Substitutions in an antibody Fv designed against 3-dehydroquinate dehydratase

The target is a bacterial 3-dehydroquinate dehydratase, an enzyme that removes water from 3-dehydroquinate.

Target sequence: MAKFLLLNGPNLNLLGTREPQIYGSQTLAQICDTLREQAKAHGHVLEDFQSNAEHELVERVHRASREGIDFILINPGAFTHTSIALRDALLGVAIPFIEVHLSNVHAREPFRHKSYLSDVARGVIMGLGPKGYALALDAAIHLTQKN

Starting Fv: VH: QVQLVQSGAEVKKPGSSVKVSCKASGGLLLVLTISWVRQAPGQGLEWMGWIDVFFKETNYAQKFQGRVIITADESSNTAYMELNSLKSEDTAVYYCAKIKEEFADGSDQMILVGMDIWGQGTMVTVSS VL: DIVLTQTPLSLPVSLGDQASISCRSSQSLLYSKGNNSLHWYLQKPGQSPKLLIYKASNRASGVPDRFSGSGSGTDFTLKISRVEAEDLGVYFCSQNGQNSKYTFGAGTKLELK

Modelled complex:
């Protein structure tokens, strides 16, 4: 049994509220519920946390170490492109993580093309929408298994 | 890359049910939205419904509401369409298809568009 | 319930002809500027349908550039600049502009004179 932590950065709490035609208006809560079920089906536990506040994400990363979190999935939102603090927190606890983005950030504004996390992440998944979370969790489960 | 392979042809009696399978290969069913479309002999295409496997959400055509059940089994990587209370008018080729998804312009929001990968079809004949 | 009306229902052609198929929707399929929930398929005899055009004007992967889609709102057109033998079959328009539900037009059979 492994313990996973899903972190979501700013504005991801609005997901599914602005475009109701897409996926029947799936919200972040529905995504997190589905991922918890996916983890449980494989004999694991997933906890989730979302904040618009940088310090709350940093502190949640700090707590992950003492809570025995084995792997982090993180969609940092805008903090991808701005947060050295979040980068240093992730390096400091030395928990492996996968960086997740809903869209392909390289197909968007130039200021989204740089990540403070990608060079130290175990992997990056982007451009696959909400289902990218499911793929990231599947990868994290594989990477935490003995082989 | 993803391929959809359907179960074989079936002959059914009126009043019975049929369950057609659609197995994904070369990809994970979990990340797909699978649609079902039928075509009676010499006729056009008729959409029946779809399932978003990840969210476990279904959407059915009004005509089939109450008679069709679309499900997915993640462990076997297979989607299913079950049609109940069969009549001779239900004689058709039944297709599964993957719905193509795209991002809305410059956003993180996904939208559904056309059906880009189709199974080979399953002939279902309803006769006494 | 969005109805798609295709015209003509049968289109006899000679190889090398230009062909034009119309699809008219009972309601607007425009959901954002320049974006319409209208798609085109070709079904060759004995085969599964194949996606040709999505969102009115975007060619699907592997579709030759002699196929083009145009239109917005309620009126859409599929054009083939020069018909080849492999283009013969039935063309369907389809939409998903209301509650993510799909409908199809009745089809247009492209056949040799």
């Amino acid at each position: 049994m492994a313990k996973f932590l899903l972190l979501n950065g700013p504005n991801l709490n609005l997901l599914g509220t602005r475009e109701p035609q897409i996926y029947g208006s799936q919200t972040l809560a529905q995504i997190c519920d589905t991922l918890r079920e996916q983890a449980k089906a494989h004999g694991h536990v997933l906890e989730d946390f979302q904040s618009n506040a940088e310090h709350e994400l940093v502190e949640r990363v700090h707590r992950a170490s003492r809570e025995g979190i084995d792997f982090i999935l993180i969609n940092p939102g805008a903090f991808t492109h701005t947060s050295i603090a979040l980068r240093d927190a992730l390096l400091g606890v030395a928990i492996p993580f996968i960086e997740v983005h809903l869209s392909n950030v390289h197909a968007r504004e130039p200021f989204r093309h740089k990540s403070y996390l990608s060079d130290v992440a175990r992997g990056v998944i982007m451009g696959l929408g909400p289902k990218g979370y499911a793929l990231a969790l599947d990868a994290a489960i594989h990477l935490t298994q003995k082989n | 890359q993803v391929q959809l392979v359907q179960s074989g042809a079936e002959v059914k009696k009126p009043g019975s049910s049929v369950k057609v399978s659609c197995k994904a290969s070369g990809g994970l069913l979990l990340v797909l939205t699978i649609s079902w479309v039928r075509q009676a002999p010499g006729q056009g295409l008729e959409w029946m419904g779809w399932i978003d496997v990840f969210f476990k959400e279904t959407n059915y055509a009004q005509k089939f509401q109450g008679r069709v059940i679309i499900t997915a089994d993640e462990s076997s990587n297979t989607a299913y369409m079950e049609l109940n209370s069969l009549k001779s008018e239900d004689t058709a080729v039944y297709y599964c298809a993957k719905i193509k998804e795209e991002f809305a312009d410059g956003s993180d929001q996904m939208i559904l568009v056309g059906m880009d990968i189709w199974g080979q079809g399953t002939m279902v004949t309803v006769s006494s | 319930d969005i109805v798609l009306t295709q015209t003509p229902l049968s289109l006899p052609v000679s190889l090398g002809d230009q062909a034009s198929i119309s699809c008219r929707s009972s309601q607007s399929l425009l959901y954002s500027k320049g974006n319409n929930s209208l798609h085109w398929y070709l079904q060759k005899p004995g085969q599964s349908p194949k996606l040709l055009i999505y969102k009115a004007s975007n060619r699907a992967s592997g579709v030759p550039d002699r196929f083009s889609g145009s239109g917005s709102g309620t009126d859409f057109t599929l054009k083939i600049s020069r018909v080849e033998a492999e283009d013969l079959g039935v063309y369907f328009c389809s939409q998903n502009g209301q509650n993510s539900k799909y409908t199809f037009g009745a089809g247009t059979k492209l056949e040799l004179k």

The site spans helical target residues, including I31, T34, K131 and A134, and loops bearing Y23, Q26, S103 and R108. The starting Fv meets it through all three heavy-chain CDRs. Numbering is sequential along each chain.

Every structure and binding outcome here is computed, not measured. Each step alters the template, meaning the best design so far.

Step 1. The substitutions are heavy-chain F55->Y and Q109->M. F55, in CDR-H2, rests on target Q26, I31 and P130, while Q109, in CDR-H3, grazes target G16 and I22. With this pair, the predicted hold on the target tightens, and the variant becomes the template. Y55 lies against target Q26 and K131, and M109 against target L15 and P130. Methionine probably suits these nonpolar partners, though either substitution could be responsible.

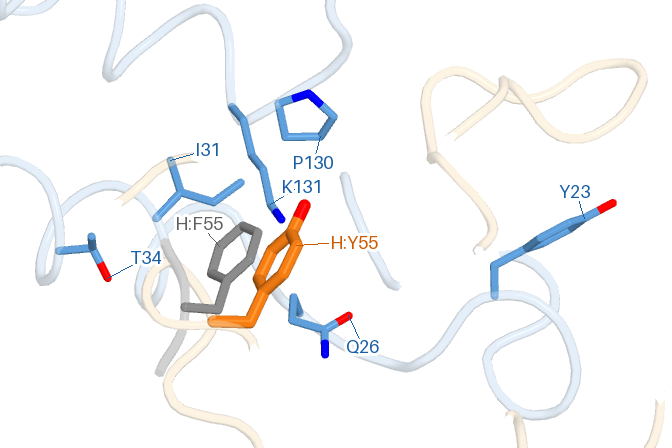
Heavy-chain F55->Y near target Q26, I31 and K131, with the old side chain gray, the new one orange and target residues blue. The close-ups each come from a single predicted structure, whose polar contacts are dashed; the text follows the consensus of the predictions, so the two can differ.

Step 2. Heavy-chain D105->E lengthens a CDR-H3 acid with no steady target contact, and M109->R replaces the methionine on target L15 and P130. Benchmarked against the template, the variant ranks about equally for predicted binding and is not kept. E105 still finds no partner, and R109 moves to target I22 and Y23, apparently trading one packing surface for another.

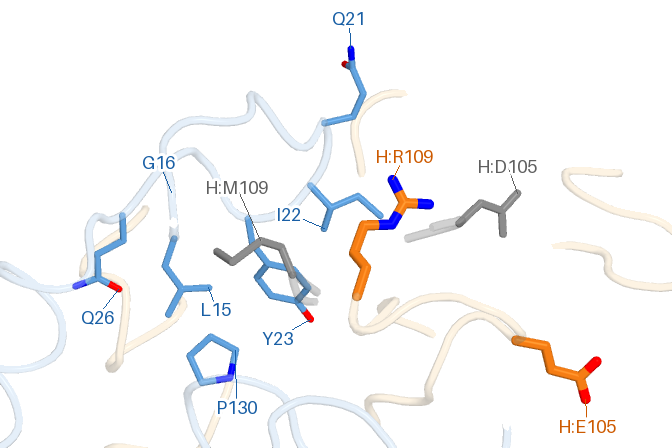
Heavy-chain M109->R and D105->E, with target L15, I22, Y23 and P130.

Step 3. Heavy-chain Y55->F and M109->R join light-chain K33->D. Y55 touches target Q26 and K131, M109 touches target L15 and P130, and K33, in CDR-L1, has no stable contact. After these substitutions, the Fv is expected to lose affinity, so the template stays. The pose shifts: F55 regains target I31 and P130, D33 meets target Y23, and R109 lands beside target R18. Repulsion between the arginines may contribute.

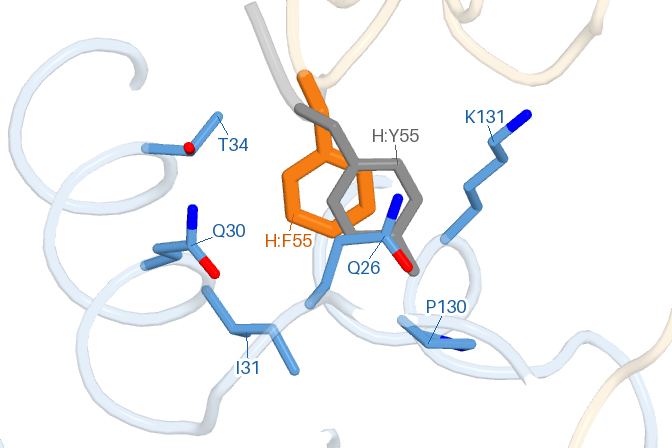
Heavy-chain Y55->F, with target Q26, I31, P130 and K131.

Step 4. This step combines heavy-chain D52->K, F54->L and I111->Y. In CDR-H2, D52 forms a salt bridge with target K131, and F54 nestles among target I31, T34, P130, K131 and A134. I111, in CDR-H3, touches target Y23. The predicted hold loosens sharply, and the variant is dropped. No reliable pose emerges. A lysine facing target K131 would turn attraction into repulsion, although the other substitutions may also matter.

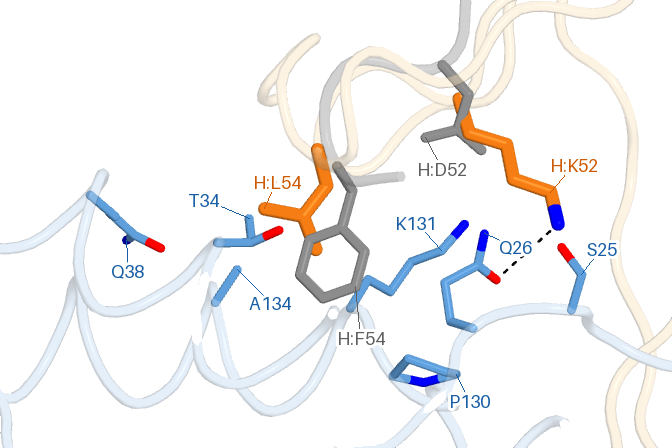
Heavy-chain F54->L and D52->K, with target T34, K131 and A134.

Step 5. Heavy-chain F54->L, at the same helical patch, is paired with S107->V, at a CDR-H3 serine that only brushes target R18. The variant ranks far below the template for predicted binding and is discarded. Its placement is uncertain. Leucine may fit the patch less well than a flat ring, or valine may disturb CDR-H3.

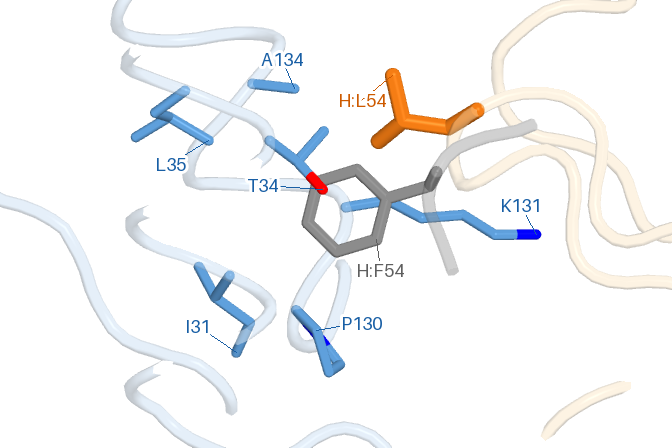
Heavy-chain F54->L, with target I31, T34, P130 and A134.

Step 6. The substitutions are heavy-chain K56->G, G106->A and S107->V. K56, in CDR-H2, forms a salt bridge with target E37, G106 has no lasting contact, and S107 skims target R18. The Fv is expected to show a large loss in affinity, and the template stands. No trustworthy pose is found. Glycine cannot keep the salt bridge, and the bulkier CDR-H3 residues could restrict that loop.

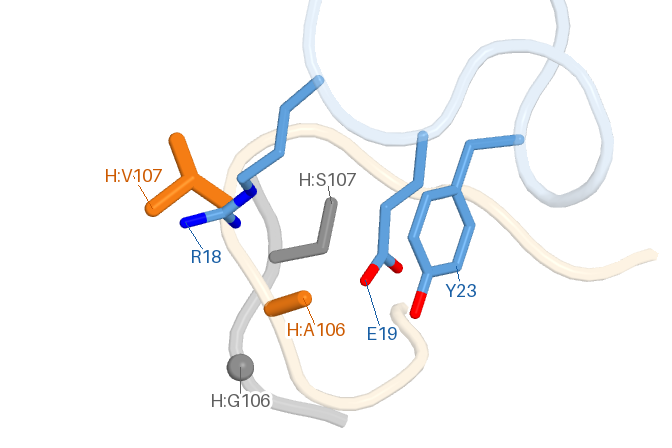
Heavy-chain S107->V and G106->A near target R18, E19 and Y23, with the variant laid onto the template's pose.

Step 7. Heavy-chain L30->Q alters a CDR-H1 leucine lying on target Q38 and A134, and Y55->F alters the ring on target Q26 and K131. With both, the modelled hold loosens greatly, and neither is kept. Q30 scarcely reaches target K131 and A134. F55 covers target Q26, I31, T34 and P130, but heavy-chain F54 slips off I31 and P130. Lost leucine packing is a plausible cause.

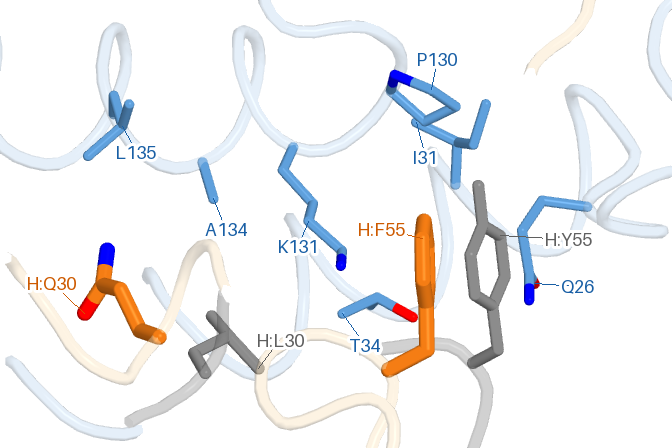
Heavy-chain Y55->F and L30->Q, with target Q26, I31, T34 and A134.

Step 8. Next come heavy-chain L30->V, T33->I and D108->H. L30 touches target Q38 and A134, T33 in CDR-H1 hydrogen-bonds to target K131, and D108 in CDR-H3 leans on target L102. Against the template, the variant ranks lower for predicted binding and is set aside. V30 makes only glancing contact, I33 meets target Y23, and H108 stays on target L102. The shorter side chain at 30 and the lost hydroxyl at 33 may both count.

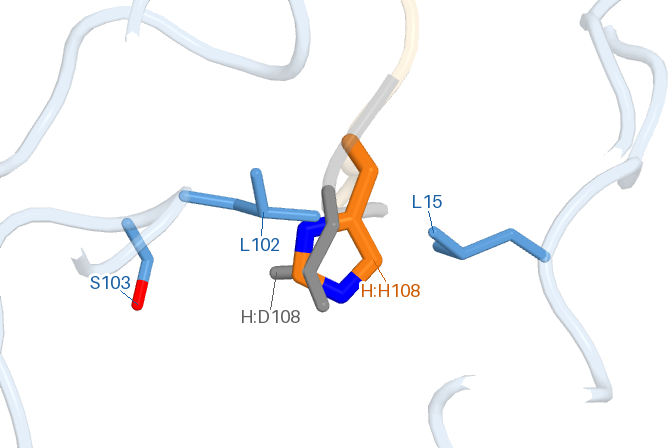
Heavy-chain D108->H, with target L15, L102 and S103.

Step 9. Heavy-chain Y55->L, E101->Q and G106->E are made together. Y55 rests on target Q26 and K131, E101 in CDR-H3 forms a salt bridge with that lysine, and G106 has no steady partner. Predicted affinity falls far below that of the template, which is retained. The Fv has no dependable pose. Removing both a ring and a negative charge beside target K131 is a likely explanation.

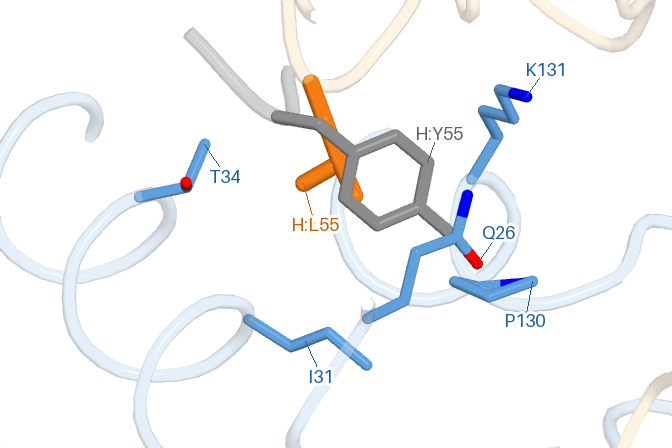
Heavy-chain Y55->L, with target Q26, P130 and K131.

Step 10. The substitutions are heavy-chain D105->E, S107->T and M109->R. D105 lacks a steady contact, S107 grazes target R18, and M109 sits on target L15 and P130. The predicted hold tightens, making this the new template. Salt bridges now link E105 to target R108, R109 to target E19, and heavy-chain D108 to target R18. Only S107->T separates this variant from step 2, so threonine makes the difference in this background. It still hardly touches target R18, and may instead shape the loop so that its charges meet their partners.

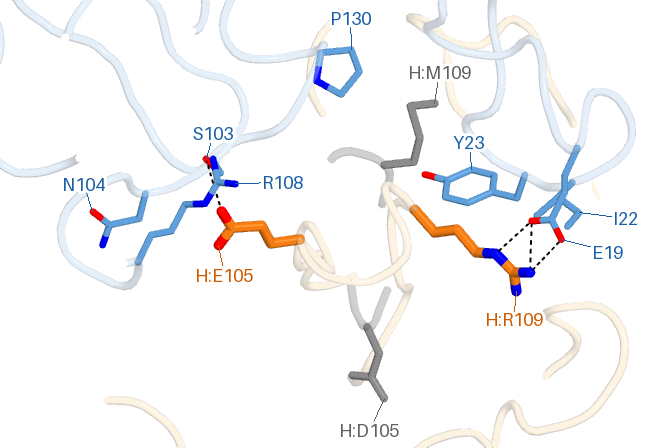
Heavy-chain M109->R and D105->E, with target E19, I22, S103 and R108.

Step 11. This step makes heavy-chain F54->H, Y55->F and V113->L. F54 occupies the patch around target T34 and A134, Y55 touches target Y23, G24, Q26 and K131, and V113 in CDR-H3 has no stable contact. Benchmarked against the template, the variant ranks higher for predicted binding and replaces it. H54 keeps target T34 and A134, F55 spreads over target Q26, I31, T34, P130 and K131, and L113 remains without a partner. The smaller ring at 54 may leave room for F55, which also appears in the lower-ranked variants of steps 3 and 7, but no substitution is isolated.

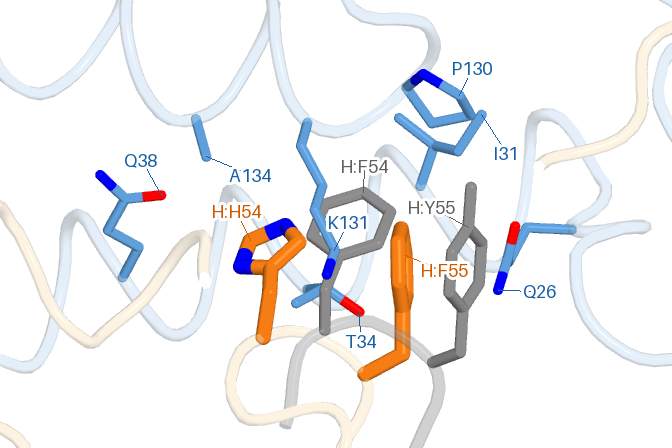
Heavy-chain Y55->F and F54->H, with target I31, T34, P130 and A134.

Step 12. Heavy-chain F55->L, E101->P and G106->D alter, respectively, that broadly packed ring, an acid paired with target K131, and a glycine whose backbone hydrogen-bonds to target R18. A large loss in affinity is predicted, so the template stays. L55 touches only target Y23 and Q26, P101 has no steady contact, and D106 preserves the backbone bond. Reduced packing and the missing salt bridge probably explain the drop.

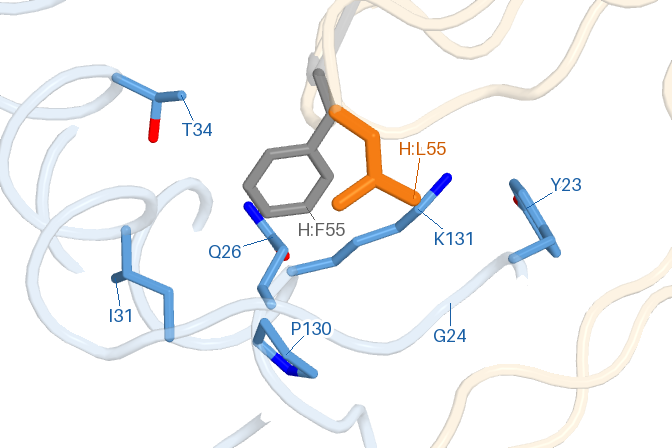
Heavy-chain F55->L, with target Y23, Q26, I31 and P130.

Step 13. The substitutions are heavy-chain T33->E, W50->L and D52->M. T33 hydrogen-bonds to target K131, W50 in CDR-H2 lies on target Y23, and D52 hydrogen-bonds to that tyrosine while pairing with the lysine. The modelled hold loosens markedly, and the variant is dropped. E33 forms a salt bridge with target K131, L50 stays on target Y23, and M52 touches target Y23 and G24. The relocated acid seemingly cannot offset the loss of D52's polar bonds and W50's large ring.

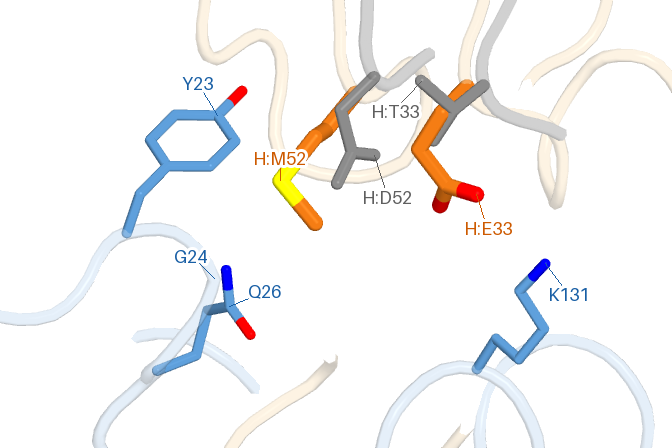
Heavy-chain D52->M and T33->E, with target Y23, G24 and K131.

Step 14. Heavy-chain F55->M and E101->Y, at the ring and acid beside target K131, accompany M110->F. M110, in CDR-H3, touches target P130 and shares a backbone hydrogen bond with target G24. The variant ranks far lower for predicted binding and is not kept. No pose is credible. The ring at 55 and the charge at 101 are again absent, and added bulk may crowd the site.

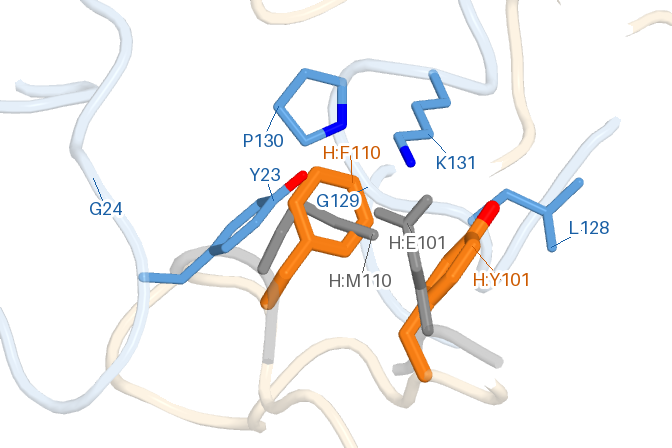
Heavy-chain M110->F and E101->Y, with target G24, P130 and K131.

Step 15. This step combines heavy-chain L28->K, L30->E and E105->Y. The CDR-H1 leucines rest on target D138 and Q38, respectively, and E105 pairs with target R108. Expected affinity drops steeply, leaving the template in place. The complex cannot be modelled with confidence. Although lysine could in principle pair with target D138, lost leucine packing and a broken salt bridge may outweigh that.

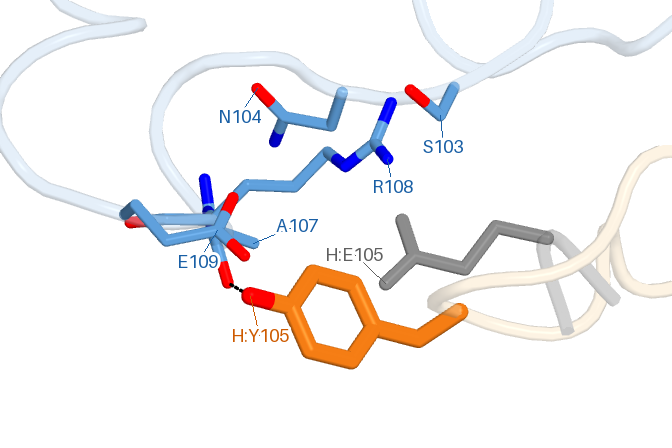
Heavy-chain E105->Y, with target S103, N104 and R108.

Step 16. The substitutions are heavy-chain F55->L, E57->D and T107->G. F55 spans the surface around target I31 and P130, E57 in CDR-H2 touches target Y23, and T107 brushes target R18 and E19. The predicted hold loosens greatly, and the variant is discarded. Its pose is unresolved. Losing the ring, shortening the acid and making CDR-H3 more flexible could each contribute.

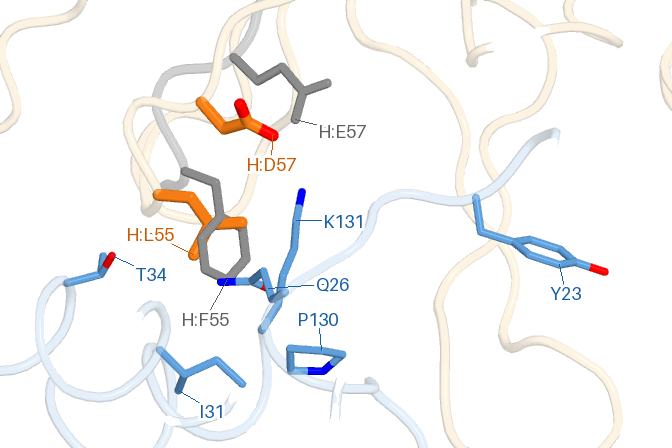
Heavy-chain F55->L and E57->D, with target Y23, Q26, I31 and P130.

The best design overall comes from step 11. It carries heavy-chain F54->H, D105->E, S107->T, Q109->R and V113->L, with position 55 back at phenylalanine and the light chain unchanged. It ranks far above the start for predicted binding, with a confidently modelled interface.

Final Fv: VH: QVQLVQSGAEVKKPGSSVKVSCKASGGLLLVLTISWVRQAPGQGLEWMGWIDVHFKETNYAQKFQGRVIITADESSNTAYMELNSLKSEDTAVYYCAKIKEEFAEGTDRMILLGMDIWGQGTMVTVSS VL: DIVLTQTPLSLPVSLGDQASISCRSSQSLLYSKGNNSLHWYLQKPGQSPKLLIYKASNRASGVPDRFSGSGSGTDFTLKISRVEAEDLGVYFCSQNGQNSKYTFGAGTKLELK

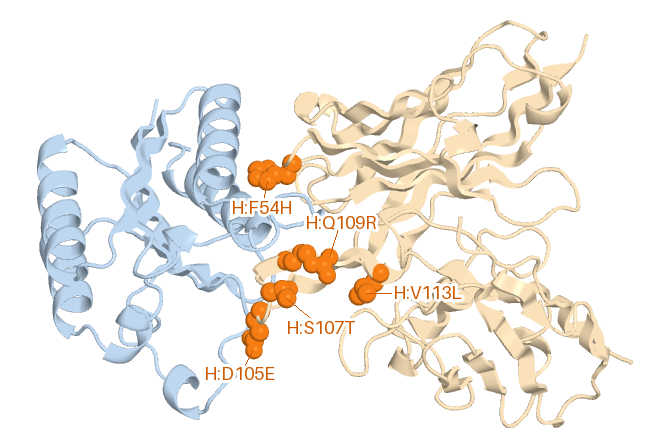
The final complex, with the target pale blue, the Fv pale orange and side chains that differ from the start as orange spheres.

For this target, the predictions favor surrounding its K131 with the acids of heavy-chain D52 and E101 and the hydroxyl of T33. They favor rings at heavy-chain 54 and 55, best as histidine and phenylalanine, over target I31, T34, P130 and A134, with a leucine at heavy-chain 30 against target Q38. Complementary charges complete the interface: heavy-chain K56 with target E37, E105 with target R108, and R109 with target E19. The last two pairings appear once heavy-chain 107 is threonine.

The predictions disfavor variants with leucine at heavy-chain 54, leucine or methionine at 55, valine or glycine at 107, a shorter or polar residue at 30, or no acid at 52 or 101. Since these substitutions always come with others, each warning is an inference.